Antibody variants against a Rhodovulum AsnC-family regulator

A lone lysine sits where a short loop meets a glutamate-rich helix, within the site this antibody Fv faces on an AsnC-family transcriptional regulator from Rhodovulum. However plausible, the structures and binding effects below are computed, not measured.

Target: MSTCVFVQLRCRPGKTYEVAEEIVLRELHSELYSTSGEFDLLLKLYIPKDEDIGKFINDRLLDVPGIERSLTTLTFNAF

Starting design: VH: EVQLVESGGGLVQPGGSLRLSCAASGFTFSKQYMNWVRQAPGKGLEWVSYISRVSRFIYYADSVKGRFTISRDNAKNSLYLQMNSLRAEDTAVYYCAREIYYRGSMDAFDHWGQGTLVTVSS VL: DIQLTQSPSSLSASVGDRVTITCQASQDNGNYLNWYQQKPGKAPKLLIYDNDNLYTGVPSRFSGSGSGTDFTFTISSLQPEDIATYYCQQADDSNIITFGGGTKVEIK

The two are predicted to dock like this:
């Protein structure tokens, strides 16, 4: 059982591709896109229900070099 | 202990070619971005190139673009620099440098080899 | 490309003096400026990364500060072993990496 979570990432100037490469190599994401606007990447991931969502993201995702800030969006229901 | 050992330097004529190697040990080479940095005699440091973990992203200084090729072999823990069409201004000590792998940090070089001298002279 | 202008190009100071070196970037690329020490005949060593973070094993007399385009490196109390050339370094937003011209520090 997993919880669907979206994370938007703002990367250091010029580092979006390197951040994306690291996320891909860690195999954390179900979907990963570059985006325009305030953030550079949009990440969809599934977190096991038996894990702390905040700790999972902090330890597994935000450890990636080149991330300046993030915004995590929890989901409740899919339609 | 982290070690980086460069080799392959020497004397070469203008227009010639040379291949530098850097043997890495004491860390997981395949997880680190790697760099070449050079220093002309009596001069400051000049970045040459870097390569990402699996060679997907490669960048060069304008002064070497089109003439130098960075590569790596993760199975052999080795970094390479193929230098073609060498010029007198390429004369320098060439350092292999490891990029920091620490939370939030990039583009700092936390371990360096002792360098190998390349002399381009007639 | 970013240009990094270090000042001064050289200095002499006495043991125990406070030493200050500045680095000015031609554009604001964030506070991701790094500082290195290079002793004669040796490879550079990382001292400070991302403006103000002391690298592991580096003595606490070394520090960095600044923001935007103006950065400062400080040795709070110069020691005989600090004779070296010091370099600042940063990447631009196209991943081109630049070093400053260096500052040679001597004991008088």

Numbering is sequential along each chain, not by an antibody scheme. Binder residues carry VH or VL, and all others belong to the target.

That lysine, Lys15, starts out paired with VH Asp107. CDR-H1 and CDR-H2 face the helix bearing Glu18, Glu21 and Glu22, CDR-H3 reaches the loop around Pro65, and VL covers Arg12 through Lys15.

1. Modeling suggests that, upon VH Y102R and VL Y32R, the binder loses much of its affinity. In the starting design, VL Tyr32 lies against Arg12 and hydrogen-bonds to Glu68, while VH Tyr102 only grazes Pro65. The variant cannot be placed reliably. A new positive charge beside Arg12 may be repelled, but the two replacements are not separated.

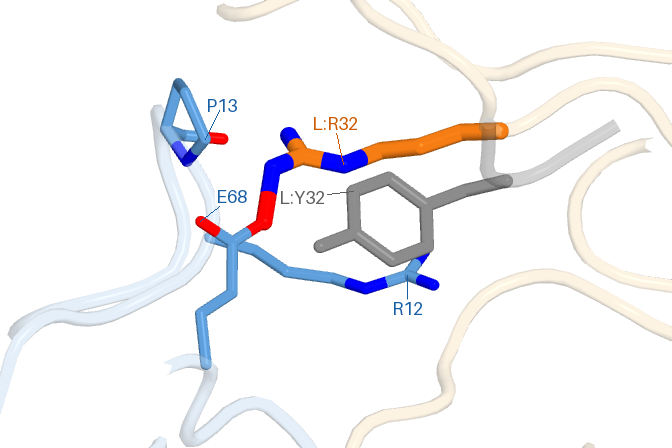
VL Y32R near target Arg12, Pro13 and Glu68, with the old side chain gray, the new one orange and target residues blue. Throughout, dashed lines are the polar contacts of just the one model drawn; the discussion ignores those that don't recur across predictions.

2. Replacements: VH Q32R and VH R56K | predicted binding: improved relative to the incumbent. VH Arg56 hardly reaches Glu21, whereas lysine rests against it and forms a salt bridge. VH position 32 makes no lasting contact either way. The new charge pair plausibly outweighs the lost bonds from VH Tyr59 to Glu18 and VH Arg103 to Asp63, though neither replacement is tested alone. Both carry forward.

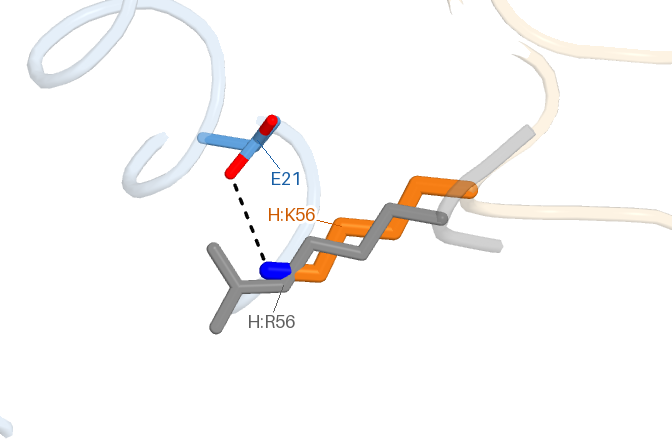
VH R56K beside target Glu21.

3. VH R103I with VH G104I, compared with the incumbent, produces far looser predicted binding. VH Arg103 hydrogen-bonds to Asn58 and the Leu62 backbone, and the backbone of VH Gly104 bonds to Arg12. No dependable pose emerges for the variant. Two branched, nonpolar side chains may both remove polar contacts and restrict the shape of CDR-H3.

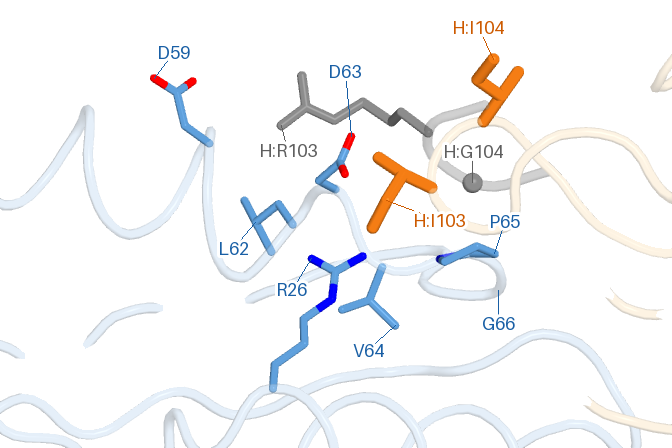
VH R103I and G104I, laid onto the earlier pose near target Arg26, Asp59 and Leu62 through Gly66.

4. Consider VH Y59F with VL Y32Q, a pair predicted to worsen binding greatly. VH Tyr59 now only brushes Glu18, but VL Tyr32 lies against Arg12 and Glu68 and hydrogen-bonds to the latter. The variant's placement is uncertain. Both variants lacking this VL tyrosine fare badly, hinting that its ring and hydroxyl matter, although each carries a second replacement.

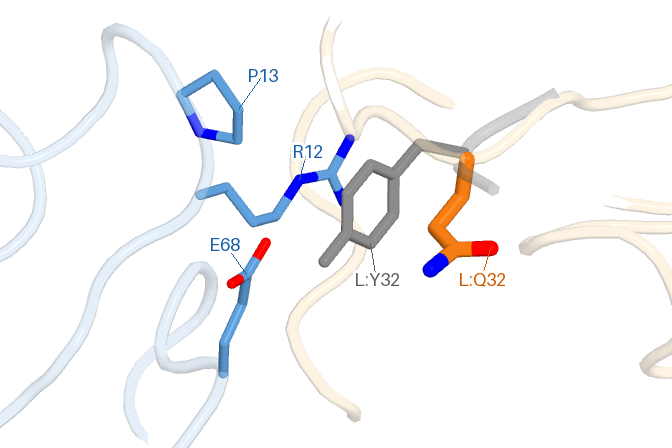
VL Y32Q, laid onto the earlier pose beside target Arg12, Pro13 and Glu68.

5. Modeling suggests that, upon VH M106R and VL D93S, the binder gains affinity. VH Met106 nestles among Lys15, Glu18, Pro65 and Gly66. Arginine keeps contact with Lys15 and Pro65 and adds a salt bridge to Glu18, which may repay the cost of sitting near the positive lysine. VH Gly104 also gains a backbone hydrogen bond with Gly66. VL position 93 meets Pro13 before and after. Both replacements join the incumbent.

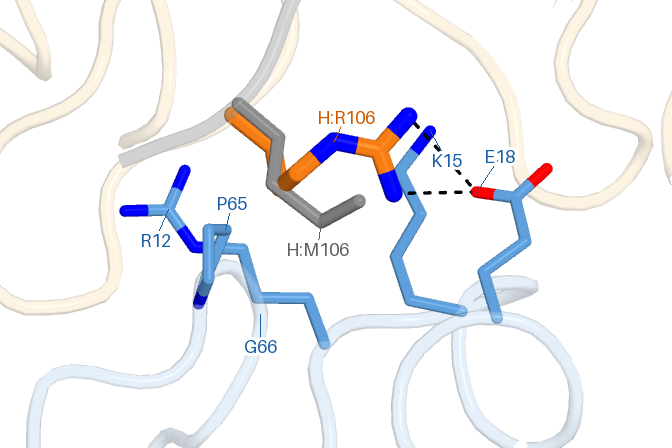
VH M106R among target Arg12, Lys15, Glu18, Pro65 and Gly66.

6. Replacements: VH Y50A and VL S93G | predicted binding: weakened relative to the incumbent. Alanine loses the packing and hydrogen bond that VH Tyr50 offers Glu18, and VL Gly93 only skims Pro13 and Gly14 where serine rested on Pro13. VH Tyr59 takes up contact with Glu18, apparently without making up for the two shortened side chains.

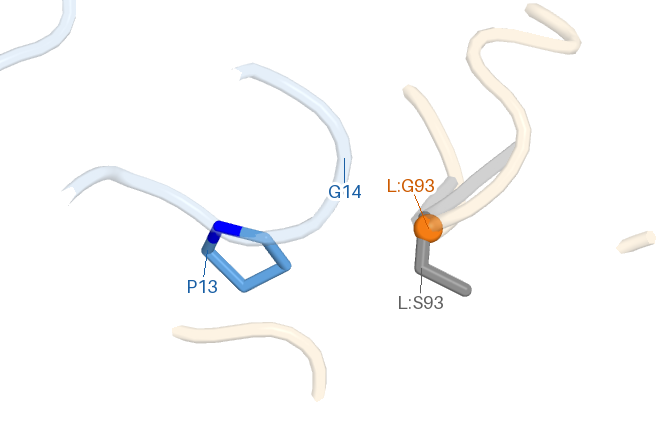
VL S93G beside target Pro13 and Gly14.

7. VH R106M with VL Y55D, compared with the incumbent, produces looser modeled binding. The restored methionine fits against Lys15, Glu18, Pro65 and Gly66 but cannot form the Glu18 salt bridge, and VH Gly104 loses its backbone bonds to Arg12 and Gly66. VL position 55 has no persistent contact in either form. This points toward arginine at VH position 106, though an indirect effect of the VL replacement remains possible.

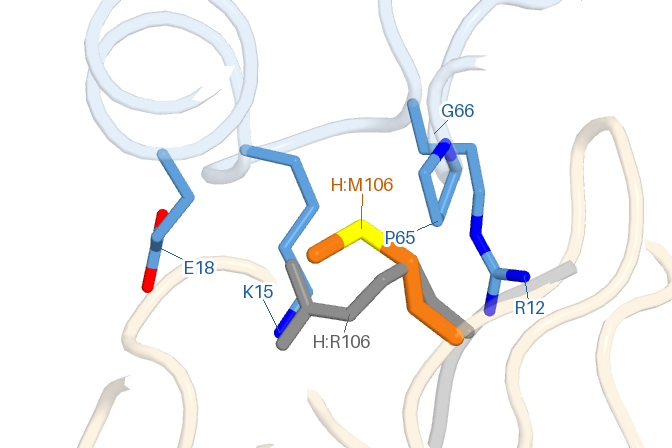
VH R106M among target Arg12, Lys15, Glu18, Pro65 and Gly66.

8. Consider VH R53G with VL N29V, which is expected to worsen binding sharply. VH Arg53 forms a salt bridge with Glu22 and leans on Leu25, and glycine does neither. VL Asn29 gives up only a glancing contact with Pro13. The missing charge pair on the acidic helix seems the likelier cause.

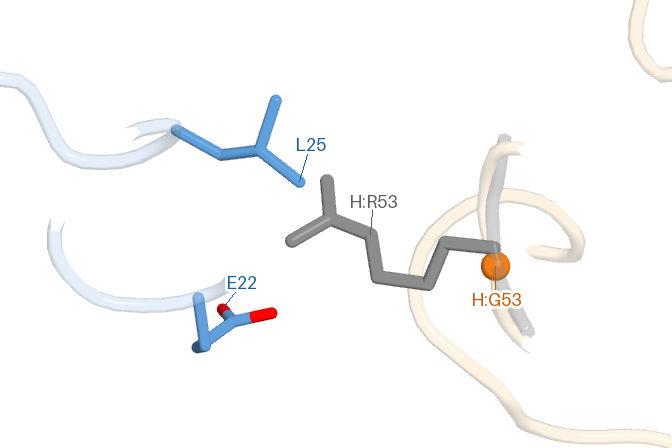
VH R53G near target Glu22 and Leu25.

9. Modeling suggests that, upon VH R53G and VH F57V, affinity falls steeply. Besides the arginine that pairs with Glu22, this variant removes a ring that spans Tyr17, Glu18 and Glu21. No trustworthy pose results, so a loosened hold on the helix is inferred from the old contacts alone.

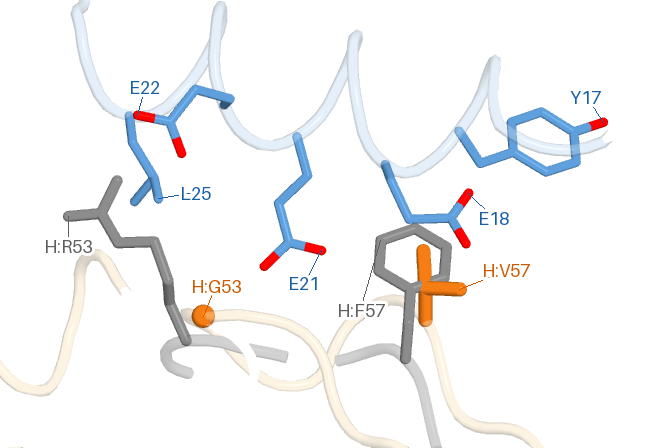
VH F57V and R53G along target Tyr17, Glu18, Glu21, Glu22 and Leu25.

10. Replacement: VH R53M | predicted binding: greatly weakened relative to the incumbent. Methionine still touches Glu22, but the salt bridge and the Leu25 contact disappear. This single replacement isolates VH Arg53. A long neutral side chain is apparently no substitute for a positive one, consistent with both glycine variants.

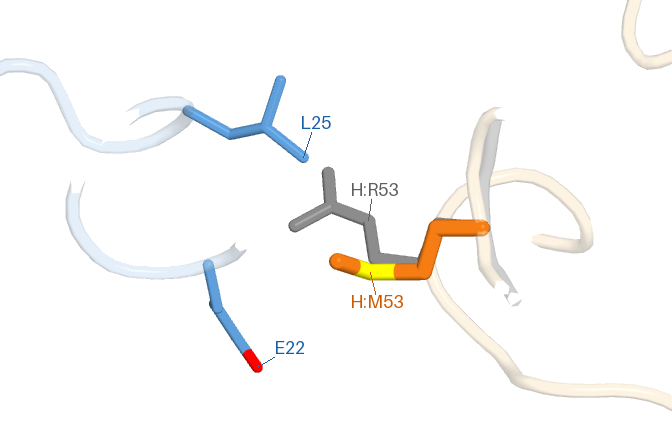
VH R53M near target Glu22 and Leu25.

11. VH R103G, compared with the incumbent, produces looser computed binding. By now VH Arg103 only brushes Asn58 and Asp63, and glycine is similarly marginal at Pro65 and Gly66, so direct contacts explain little. The cost may be indirect: amid other shifts, VH Tyr101 loses its bond to Asp63 and VL Asp50 its salt bridge to Arg12.

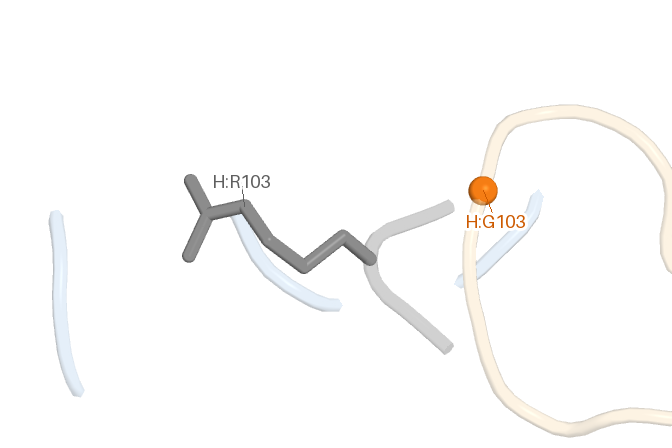
VH R103G, with the old binder laid onto the new pose and no target residue close enough to draw.

12. Consider VH Y101E with VL D50N, which is predicted to make binding far worse. VH Tyr101 hydrogen-bonds to Arg26 and Asp63 and covers Pro65, while VL Asp50 pairs with Arg12. Neither new residue holds a contact. Glutamate probably suits the neighborhood of Asp63 poorly, and asparagine lacks the charge to pair with Arg12. Their shares of the loss are unknown.

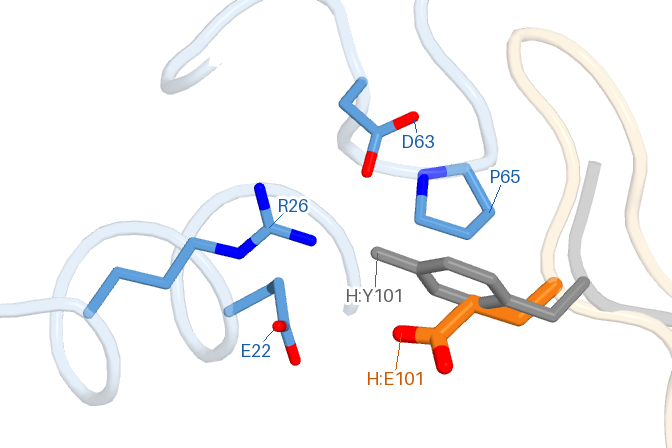
VH Y101E near target Glu22, Arg26, Asp63 and Pro65.

13. Modeling suggests that, upon VL N95M, the binder loses a great deal of affinity. The asparagine amide hydrogen-bonds to Lys15 and the Gly14 backbone. Methionine lies against the same residues but makes neither bond, and several VH contacts lapse too. This spot appears to need a compact polar partner more than added bulk.

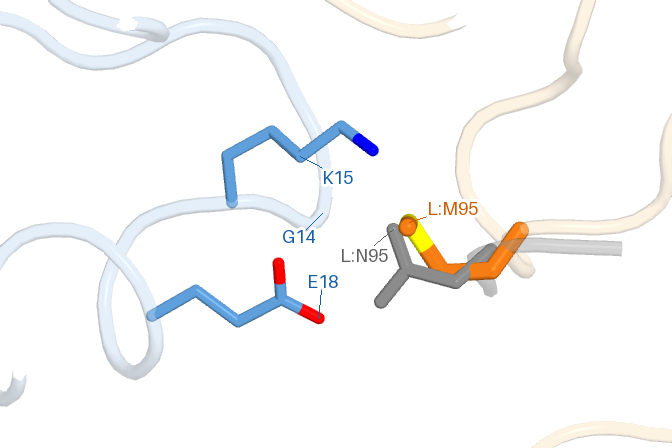
VL N95M beside target Gly14, Lys15 and Glu18.

14. Replacement: VH G104F | predicted binding: weakened relative to the incumbent. The backbone bond to Arg12 survives, but the one with Gly66 is lost, as is the bond from VH Tyr101 to Asp63. The ring gains no packing in return. Glycine probably lets the two backbones approach closely.

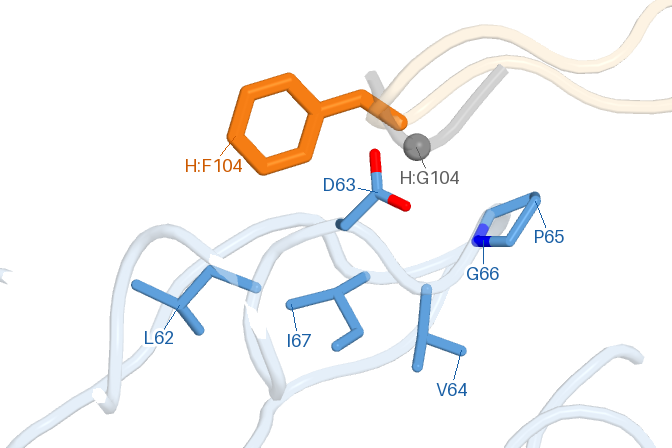
VH G104F beside target Leu62 through Ile67.

15. VH G104D with VH R106K, compared with the incumbent, produces much looser predicted binding. At stake are the glycine's backbone bonds to Arg12 and Gly66 and the arginine's salt bridge to Glu18, and the variant yields no reliable pose. Aspartate may disturb the loop, while lysine keeps the charge but has less reach and fewer hydrogen-bond donors. Either could contribute.

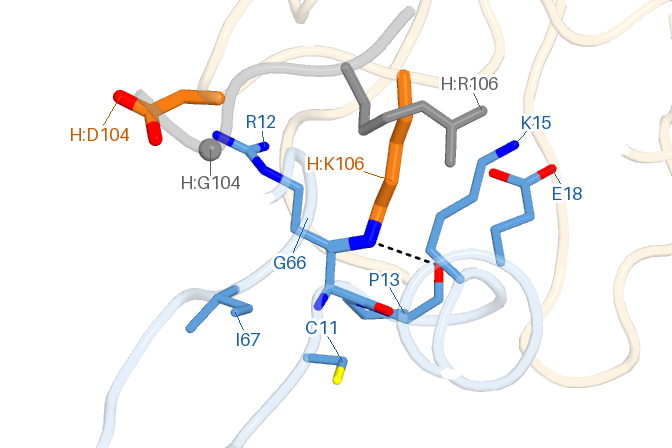
VH R106K and G104D near target Arg12, Lys15, Glu18 and Gly66.

16. Consider VH R103G with VL S93D, which is computed to worsen binding severely. Glycine loses the arginine's faint contacts with Asn58 and Asp63. VL Asp93 still meets Pro13, but VH Arg106 leaves Lys15. The loss exceeds that of VH R103G alone, suggesting that serine is preferable at VL position 93, at least in this setting. Its own contacts do not show why.

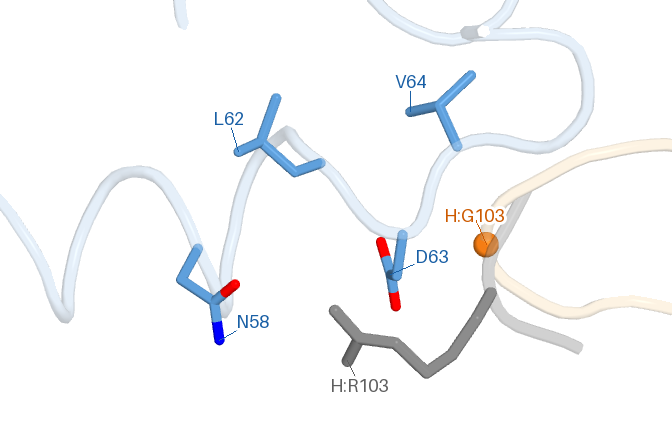
VH R103G near target Asn58, Leu62, Asp63 and Val64.

17. Modeling suggests that, upon VH S52N, the binder gains affinity. Serine has no stable contact, and asparagine only just reaches Glu18 and Glu21. The benefit may come through its neighbors: VH Tyr33 leaves Glu18 to hydrogen-bond with Glu22 and rest on Pro65, and VH Tyr101 settles against Asp63. This variant becomes the incumbent.

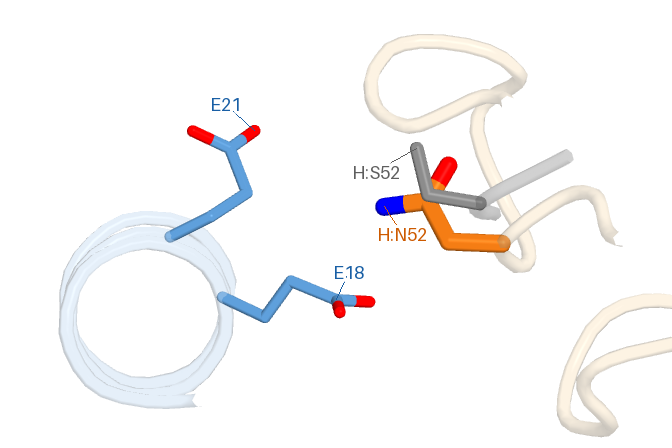
VH S52N near target Glu18 and Glu21.

18. Replacements: VH Y50N and VH F57L | predicted binding: greatly weakened relative to the incumbent. Asparagine loses the tyrosine's hydrogen bond and packing with Glu18. Leucine keeps Tyr17 and Glu18 but no longer covers Glu21. As in variants 6 and 9, smaller side chains seem unable to match the reach of these rings, though neither position is tested alone.

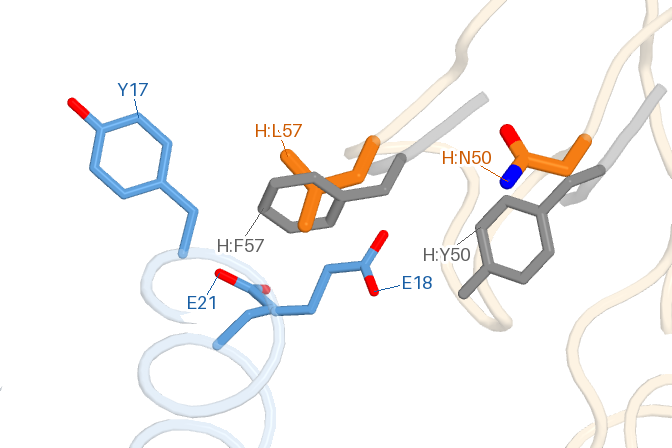
VH F57L and Y50N against target Tyr17, Glu18 and Glu21.

The best design is variant 17, which carries VH Q32R, S52N, R56K and M106R together with VL D93S. It is predicted to bind far better than the start, and its interface is modeled with confidence.

Final design: VH: EVQLVESGGGLVQPGGSLRLSCAASGFTFSKRYMNWVRQAPGKGLEWVSYINRVSKFIYYADSVKGRFTISRDNAKNSLYLQMNSLRAEDTAVYYCAREIYYRGSRDAFDHWGQGTLVTVSS VL: DIQLTQSPSSLSASVGDRVTITCQASQDNGNYLNWYQQKPGKAPKLLIYDNDNLYTGVPSRFSGSGSGTDFTFTISSLQPEDIATYYCQQADSSNIITFGGGTKVEIK

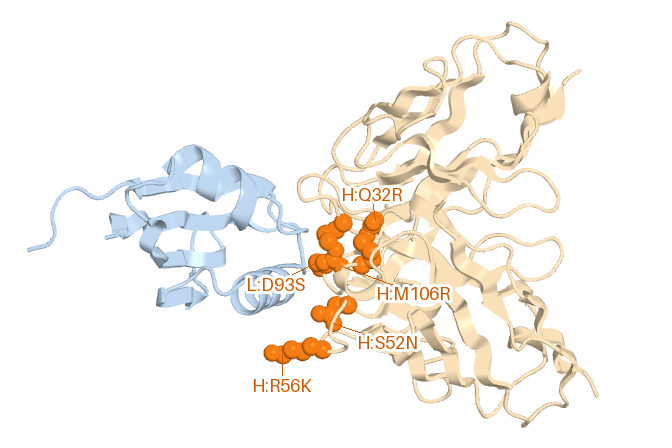
The final complex, with the target pale blue, the binder pale orange and side chains that differ from the start as orange spheres.

The predictions favor a positive partner for each glutamate on the contacted helix: VH Arg106 for Glu18, VH Lys56 for Glu21 and, with the most direct support, VH Arg53 for Glu22. The best model answers the target's positive residues with acids, pairing VH Asp107 with Lys15 and VL Asp50 with Arg12.

Around these pairs, they favor aromatic rings: VH Tyr50 and VH Phe57 on the helix, VH Tyr101 over Asp63 and Pro65, and VL Tyr32 against Arg12 and Glu68, although that evidence comes from paired replacements. Single replacements support VL Asn95 for hydrogen bonds at Gly14 and Lys15, VH Gly104 for a close backbone approach to Gly66, and VH Asn52 and VH Arg103 for probably indirect reasons. The predictions argue against neutralizing VH Arg53, shrinking the contacting rings, adding bulk at VH Gly104, or trading a hydrogen-bonding side chain for a merely hydrophobic one.